# Shaping a nanobody against a peptidyl-prolyl isomerase

The starting design is a nanobody with no reliably predicted way of sitting on its target, a eukaryotic peptidyl-prolyl cis-trans isomerase.

The target sequence: MYASSLFVDMTRSKDEALDLIKKYKQQIEAGEYTFEELARTESDCSSAHSGGDLNFFSRGQMQKPFEDAAFKLEIGEMCGPVYTDSGIHLIKRIA

The starting nanobody: QVQLQESGGGLVQAGGSLRLSCAASGSISIIHRLDWDRQAPGKQRELVATIRRLGFTIYADSVKGRFTISRDNAKNTVYLQMNSLKPEDTAVYYCNARVLDRNGEMEQYWGQGTQVTVSS

Computed backbone of the complex, before any changes:
Amino acid sequence: MYASSLFVDMTRSKDEALDLIKKYKQQIEAGEYTFEELARTESDCSSAHSGGDLNFFSRGQMQKPFEDAAFKLEIGEMCGPVYTDSGIHLIKRIA
Amino acid sequence: QVQLQESGGGLVQAGGSLRLSCAASGSISIIHRLDWDRQAPGKQRELVATIRRLGFTIYADSVKGRFTISRDNAKNTVYLQMNSLKPEDTAVYYCNARVLDRNGEMEQYWGQGTQVTVSS
């Protein structure tokens, strides 16, 4: 599985993180920004500098909620909000 | 190493305005996100406003329409303009920021707080 993530930390506020994830999702769906543009600038994860690129990963390598959501995607499909221990993700399948 | 410096707090009558500043200095590339929190006596600390790297903003419901957060990337400074102040806005206001340094490392920093007192 090859996917990218846009992650927003929710340890400060779950409501803030959810609001941000919804805004980012809407802007990507409207074509105002690409997923990779927003991930590079807005993601709280270290993969942000690569546009959210997580490269290839197998089952067992990511948190279970992330894994389950990512492996249901078709190529090019995005999903979210997806909750993990410390935040909320948008996930886009690349291959 | 980065330092956050808050300023602009003080005493103001209800209906008045204040502008808080949070200036980041040191080995900084850009402020990734900055939050203004506040804590009133006997209450829990609450998120007031957030500004993200591209200028996306989030506000607490209690301050929407009265407070505006903004940023000046050239000065590495974030402002909180507080208008139509009410006695319930009385609190210590804190900035905290996630900062991208010149090595691509992201670190969290906290300010010391600035008192805002709104008299009736």

Every structure and effect here is a computed prediction, untested by experiment. Each round applies substitutions to the working design, the best nanobody so far. Numbering runs sequentially along each chain, not by an antibody scheme, and residues belong to the nanobody unless marked as the target's.

## 1. What do proline in place of Arg52 and phenylalanine in place of Arg53 do?

They are predicted to weaken binding. CDR2 loses two positive charges, but neither version has a dependable pose, so contacts cannot explain the decline.

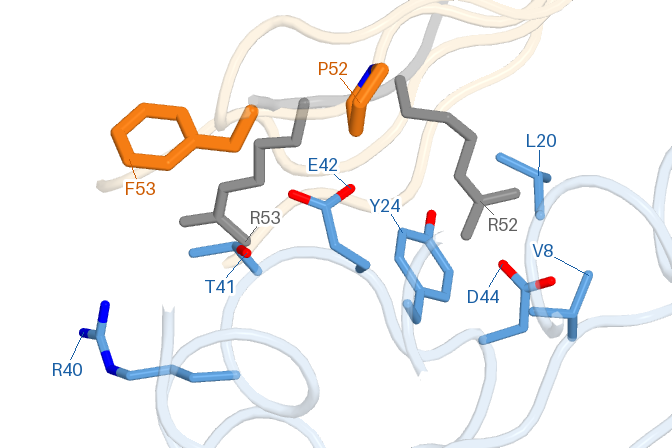
Proline in place of Arg52 and phenylalanine in place of Arg53, with old side chains gray, new ones orange, and target residues, including Thr41, Glu42 and Asp44, blue. Only one of the repeated predictions is pictured each time, with dashes for its possible hydrogen bonds; a bond that most other predictions lack is treated as absent in the text.

## 2. How about lysine in place of Thr50 and isoleucine in place of Leu54?

Predicted affinity is lower. CDR2 gains a charge and a differently branched hydrophobic side chain, while its placement remains uncertain. The starting design stays.

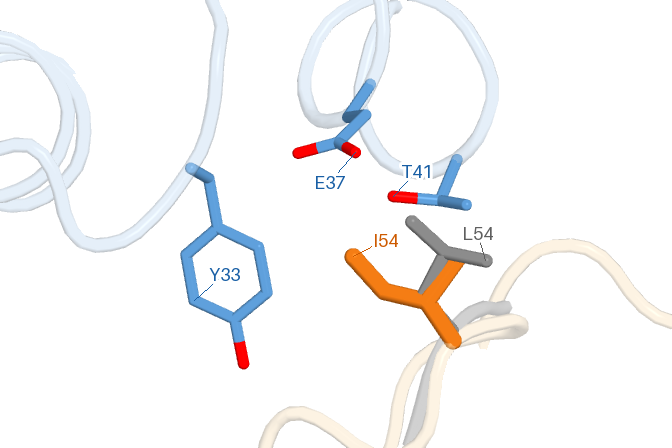
Isoleucine in place of Leu54 near target Tyr33, Glu37 and Thr41, with the old nanobody laid onto the new pose.

## 3. What happens with tyrosine in place of each of Ser29, Phe56 and Gly104?

The trio is predicted to strengthen binding, and a defined pose emerges. In CDR2, Tyr56 rests against target Leu20, Lys23 and Tyr24 and hydrogen-bonds to Gln27 of the same target helix, something a phenylalanine side chain cannot do. In CDR3, Tyr104 meets target His49 with a ring that glycine lacks. Tyr29 makes no consistent contact, so the other two are likelier contributors. This becomes the working design.

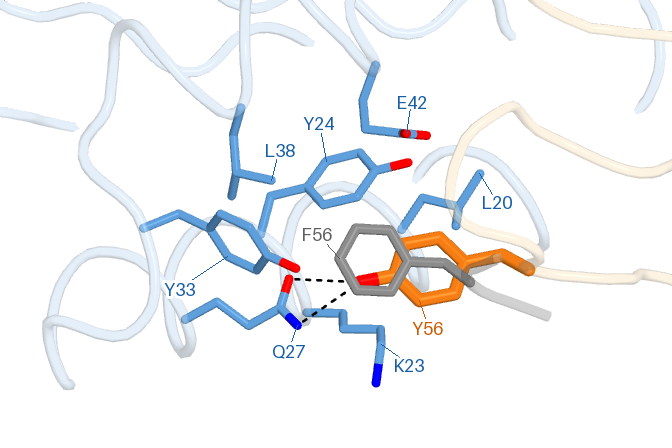
Tyrosine in place of Phe56, with target Leu20, Lys23, Tyr24 and Gln27.

## 4. What follows from tryptophan in place of Arg52, glycine in place of Tyr56 and serine in place of Tyr104?

Predicted affinity is much lower. In the working design, Arg52 forms salt bridges with target Glu42 and Asp44, hydrogen-bonds to target Tyr24 and touches target Leu20. Tryptophan cannot supply that charge, two contacting rings also disappear, and the pose becomes uncertain.

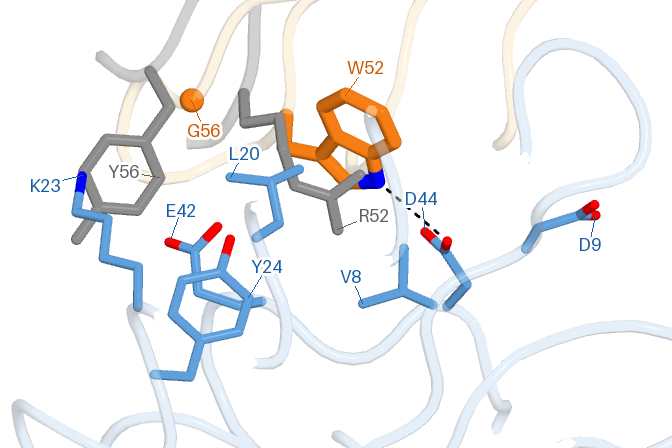
Tryptophan in place of Arg52 and glycine in place of Tyr56, with target Leu20, Tyr24, Glu42 and Asp44.

## 5. What about proline in place of Arg53 and tyrosine in place of Gln108?

The pair is expected to reduce affinity, and no clear pose survives. Arg53 lies against target Thr41, whereas Gln108 has no regular partner. Proline may cost that contact and constrain the CDR2 backbone.

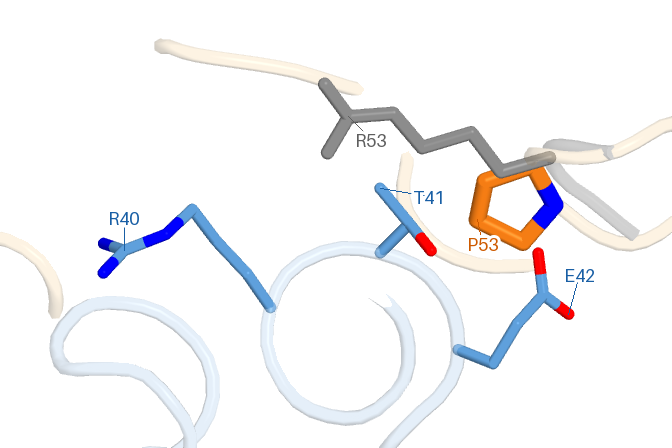
Proline in place of Arg53, with target Arg40, Thr41 and Glu42.

## 6. How do histidine in place of Asp35 and glutamate in place of Tyr56 fare?

They are predicted to be highly damaging. Asp35 forms a salt bridge with target Arg12, which histidine cannot reproduce, and glutamate offers the target helix a charge instead of a broad ring. Either could explain why the nanobody no longer settles.

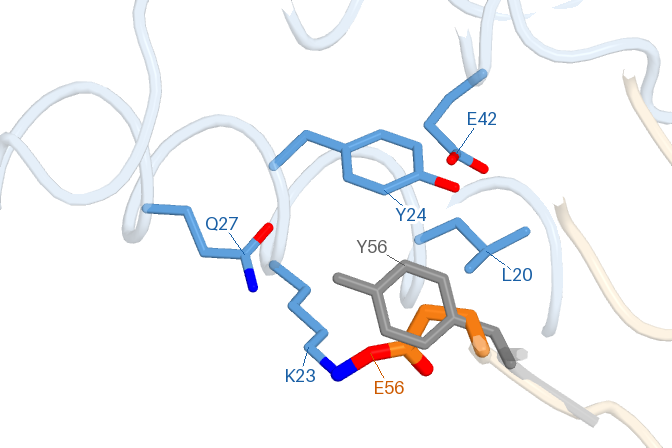
Glutamate in place of Tyr56, with target Leu20, Lys23, Tyr24 and Gln27.

## 7. What comes of asparagine in place of Asp35, serine in place of Arg53 and phenylalanine in place of Tyr56?

Together they are predicted to weaken binding, leaving the pose in doubt. Asparagine removes the charge facing target Arg12, serine has less reach toward target Thr41, and phenylalanine has no hydroxyl for target Gln27. Keeping the ring may soften the loss.

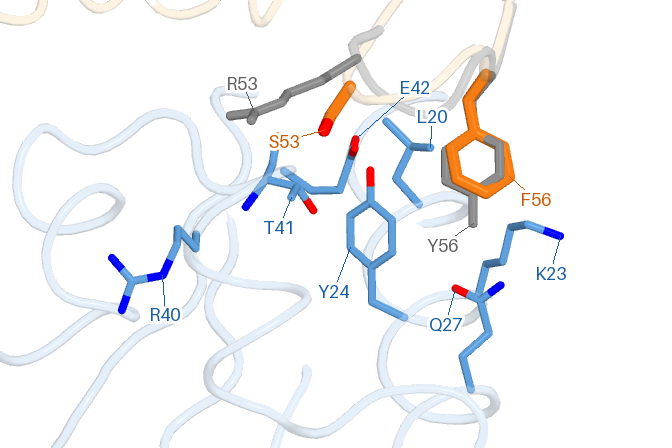
Phenylalanine in place of Tyr56 and serine in place of Arg53, laid onto the earlier pose near target Tyr24, Gln27 and Thr41.

## 8. What do glutamate in place of Leu54 and methionine in place of Arg98 change?

Predicted affinity is lower, with no reliable placement. Leu54 touches target Glu42 and hydrogen-bonds to it through the backbone, so glutamate here could bring like charges together. Methionine, being neutral, cannot keep Arg98's salt bridge with target Asp9.

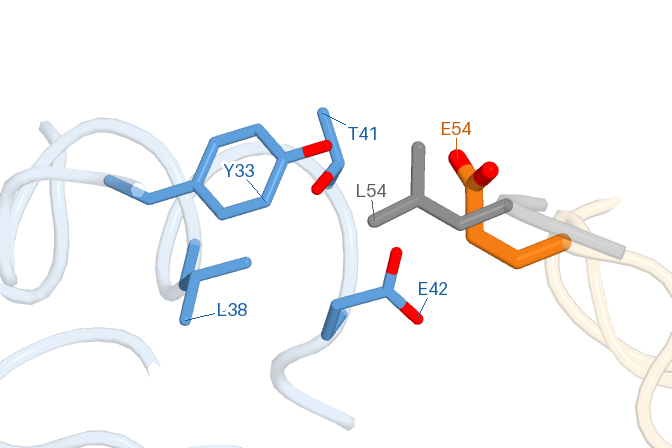
Glutamate in place of Leu54, with target Tyr33, Leu38, Thr41 and Glu42.

## 9. How about glutamine in place of Arg52 and serine in place of Tyr56?

This is expected to reduce affinity sharply, and the pose is unresolved. Glutamine can donate hydrogen bonds but cannot form salt bridges with target Glu42 and Asp44. Serine is probably too small to cover the target helix as tyrosine does.

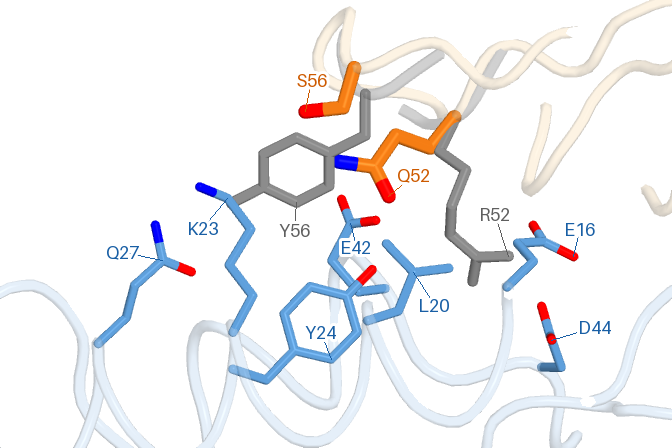
Glutamine in place of Arg52 and serine in place of Tyr56, laid onto the earlier pose near target Tyr24, Gln27, Glu42 and Asp44.

## 10. What happens with lysine in place of both Arg33 and Arg52?

Predicted affinity is far lower. Arg33 pairs with target Glu16 and Asp44, and Arg52 with target Glu42 and Asp44. Lysine preserves the charge, yet the defined pose is lost. This suggests that arginine's flat, branched tip matters, since it can engage several partners at once.

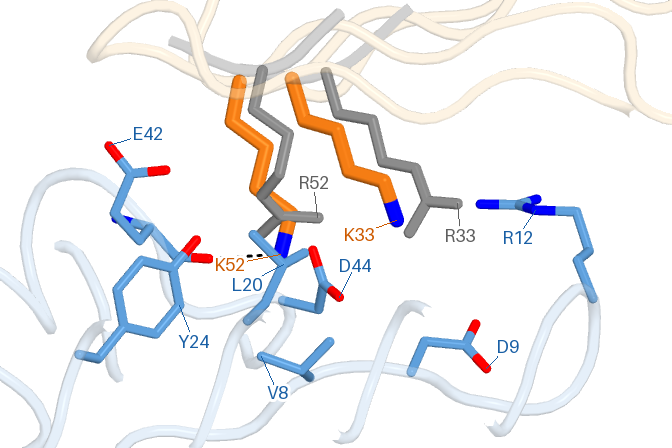
Lysine in place of Arg33 and Arg52, with target Asp9, Glu42 and Asp44.

## 11. What about glycine in place of Arg33 and isoleucine in place of Leu54?

The pair is predicted to be damaging and leaves the placement unclear. Glycine removes the side chain that bridges target Glu16 and Asp44. Isoleucine branches closer to the backbone than leucine and may fit differently against target Glu42.

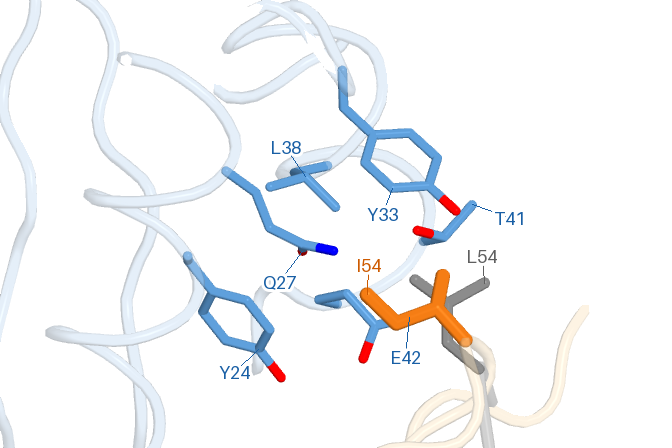
Isoleucine in place of Leu54, with target Tyr33, Thr41 and Glu42.

## 12. How do valine in place of Arg53 and methionine in place of Tyr104 fare?

They are predicted to weaken binding greatly. Valine shortens the side chain beside target Thr41, and methionine trades the ring against target His49 for a flexible chain. With no trustworthy new pose, these contacts do not fully explain so large a drop.

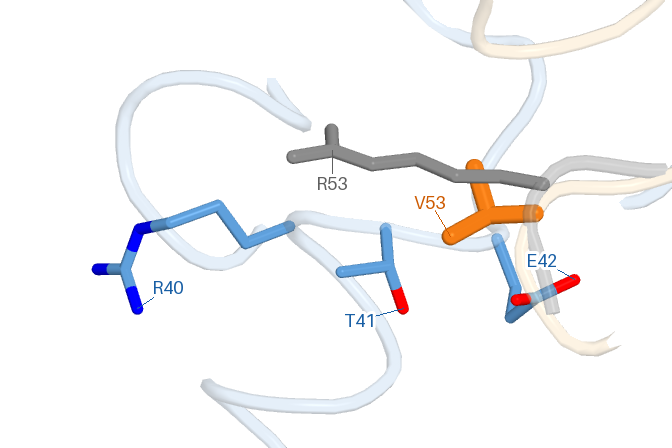
Valine in place of Arg53, with target Arg40, Thr41 and Glu42.

## 13. What follows from tyrosine in place of Arg52 and proline in place of Arg53?

Predicted affinity is much lower, and the nanobody has no definite position. These arginines together contact target Thr41, Glu42 and Asp44. Losing the salt bridges while stiffening the loop probably undermines CDR2's hold there.

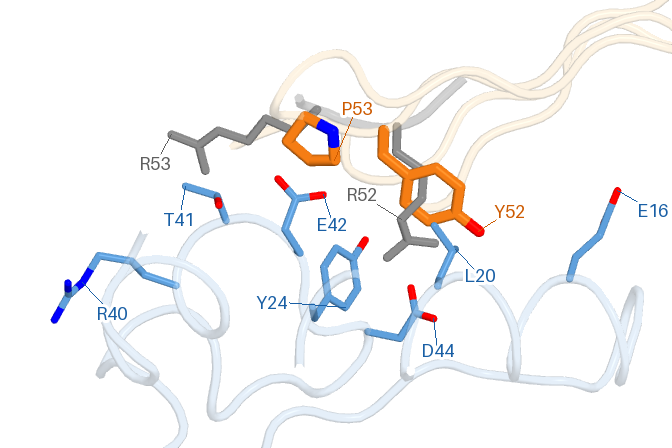
Tyrosine in place of Arg52 and proline in place of Arg53, with target Thr41, Glu42 and Asp44.

## 14. What comes of asparagine in place of Leu54, alanine in place of Ile58 and histidine in place of Arg98?

The set is predicted to be severely damaging, with an uncertain pose. Leu54 and Ile58 lean on target Glu42 and Glu16 respectively, and both replacements offer less nonpolar surface. Histidine, shorter and mostly neutral, is unlikely to keep the salt bridge with target Asp9.

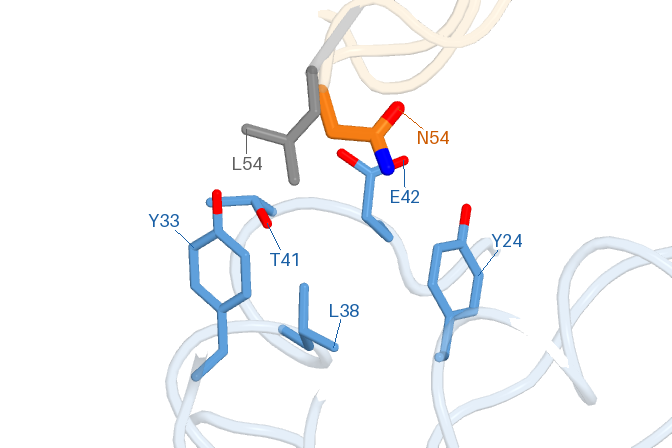
Asparagine in place of Leu54, laid onto the earlier pose near target Tyr33, Thr41 and Glu42.

## 15. What do serine in place of Ile30 and tyrosine in place of Gln108 do?

They are expected to enhance affinity substantially, and both enter the working design. Position 30 has no lasting contact before or after, but Tyr108 lies against target Arg12, where glutamine had no steady partner. Arg33 also meets target Arg12 despite their like charges, and Arg53 gains a hydrogen bond to the backbone of target Arg40. Meanwhile, His32 loses contact with target Glu42 and Asp44, and Arg52 loses its hydrogen bond to target Tyr24.

Tyr108 also appears in round 5, which hints that proline is the liability there, though Ser30 may help indirectly here.

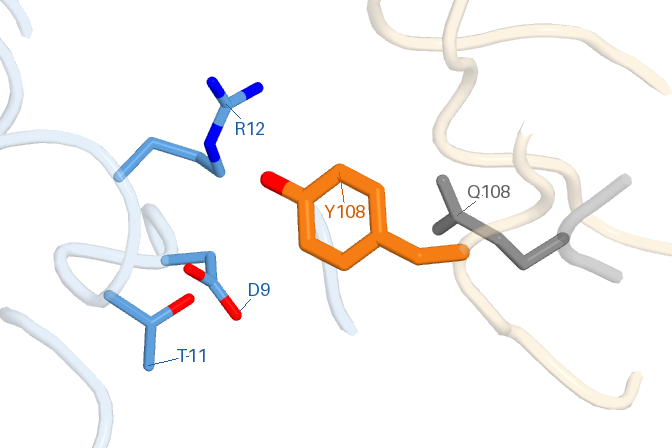
Tyrosine in place of Gln108, with target Asp9, Thr11 and Arg12.

## 16. How about alanine in place of Arg53, asparagine in place of Tyr56 and glycine in place of Tyr104?

Predicted affinity is far lower, and the pose is no longer dependable. Side chains shrink at three target sites: Arg40 and Thr41, the helix around Tyr24, and His49. The combined loss of packing is a plausible cause.

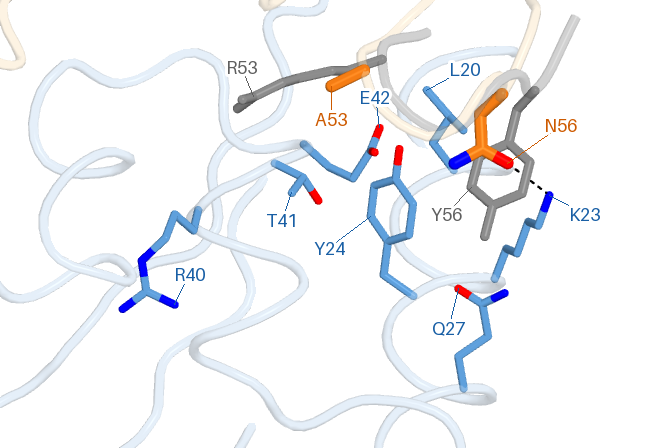
Asparagine in place of Tyr56 and alanine in place of Arg53, with target Tyr24, Gln27, Arg40 and Thr41.

## 17. What happens with methionine in place of Asp35 and glutamate in place of Tyr108?

The pair is predicted to strengthen binding greatly and is carried forward. Met35 nestles against target Arg12, replacing a salt bridge with packing. Glu108 gives up tyrosine's contact with that arginine and sits near the like-charged target Asp9, so local contacts hardly explain the gain.

Adjustments elsewhere may matter more. Arg33 stops pressing against target Arg12 and forms a salt bridge with target Asp9, Arg98 adds packing against that aspartate, and Thr50 hydrogen-bonds to target Glu16.

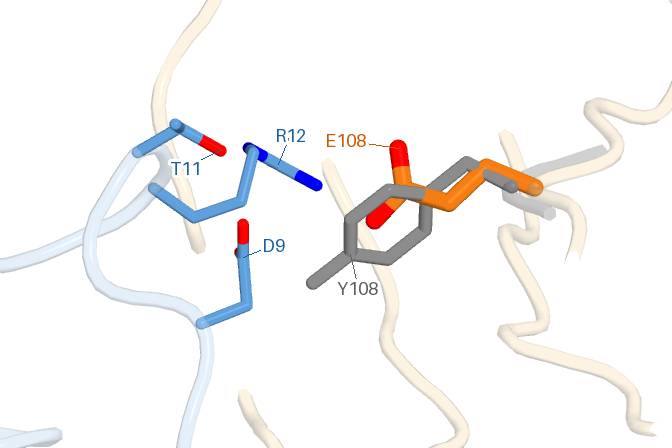
Glutamate in place of Tyr108, with target Asp9, Thr11 and Arg12.

## What this target wants

The best design comes from round 17, with a confidently modelled interface and much higher predicted affinity than the start. It carries Tyr29, Ser30, Met35, Tyr56, Tyr104 and Glu108.

Its sequence: QVQLQESGGGLVQAGGSLRLSCAASGSIYSIHRLMWDRQAPGKQRELVATIRRLGYTIYADSVKGRFTISRDNAKNTVYLQMNSLKPEDTAVYYCNARVLDRNYEMEEYWGQGTQVTVSS

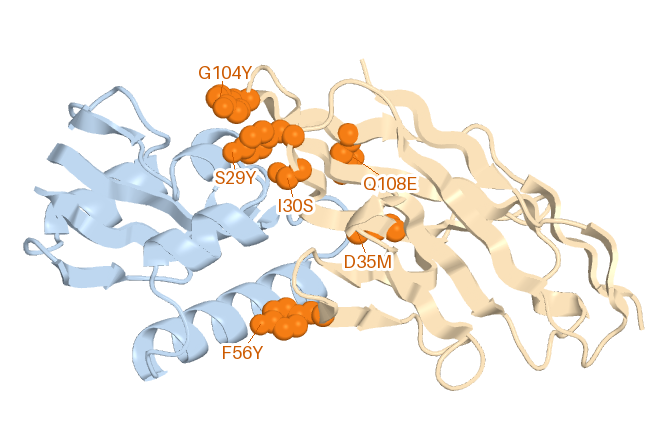
The final complex, with the target pale blue, the nanobody pale orange and side chains that differ from the start as orange spheres.

Because substitutions always come in groups, each position's preference is an inference. The predictions favor arginines facing the target's acidic residues: Arg52 for target Glu42 and Asp44, and Arg33 and Arg98 for target Asp9. They also favor tyrosine at 56, covering target Lys23 and Tyr24 while bonding to target Gln27, and at 104, against target His49.

Around these, the preferred side chains are large enough to pack: Arg53 and Leu54 by target Thr41, Ile58 by target Glu16 and Leu20, and Met106, never varied, along target Asp44 to Ser46. Target Arg12 accepts Met35 and framework Trp110 alongside it while framework Asp37 supplies a salt bridge. Met35 and Glu108 are supported only as a pair.

The predictions disfavor combinations that replace the interface arginines, even with lysine, put proline at 52 or 53, make position 54 polar, or strip the rings from 56 and 104.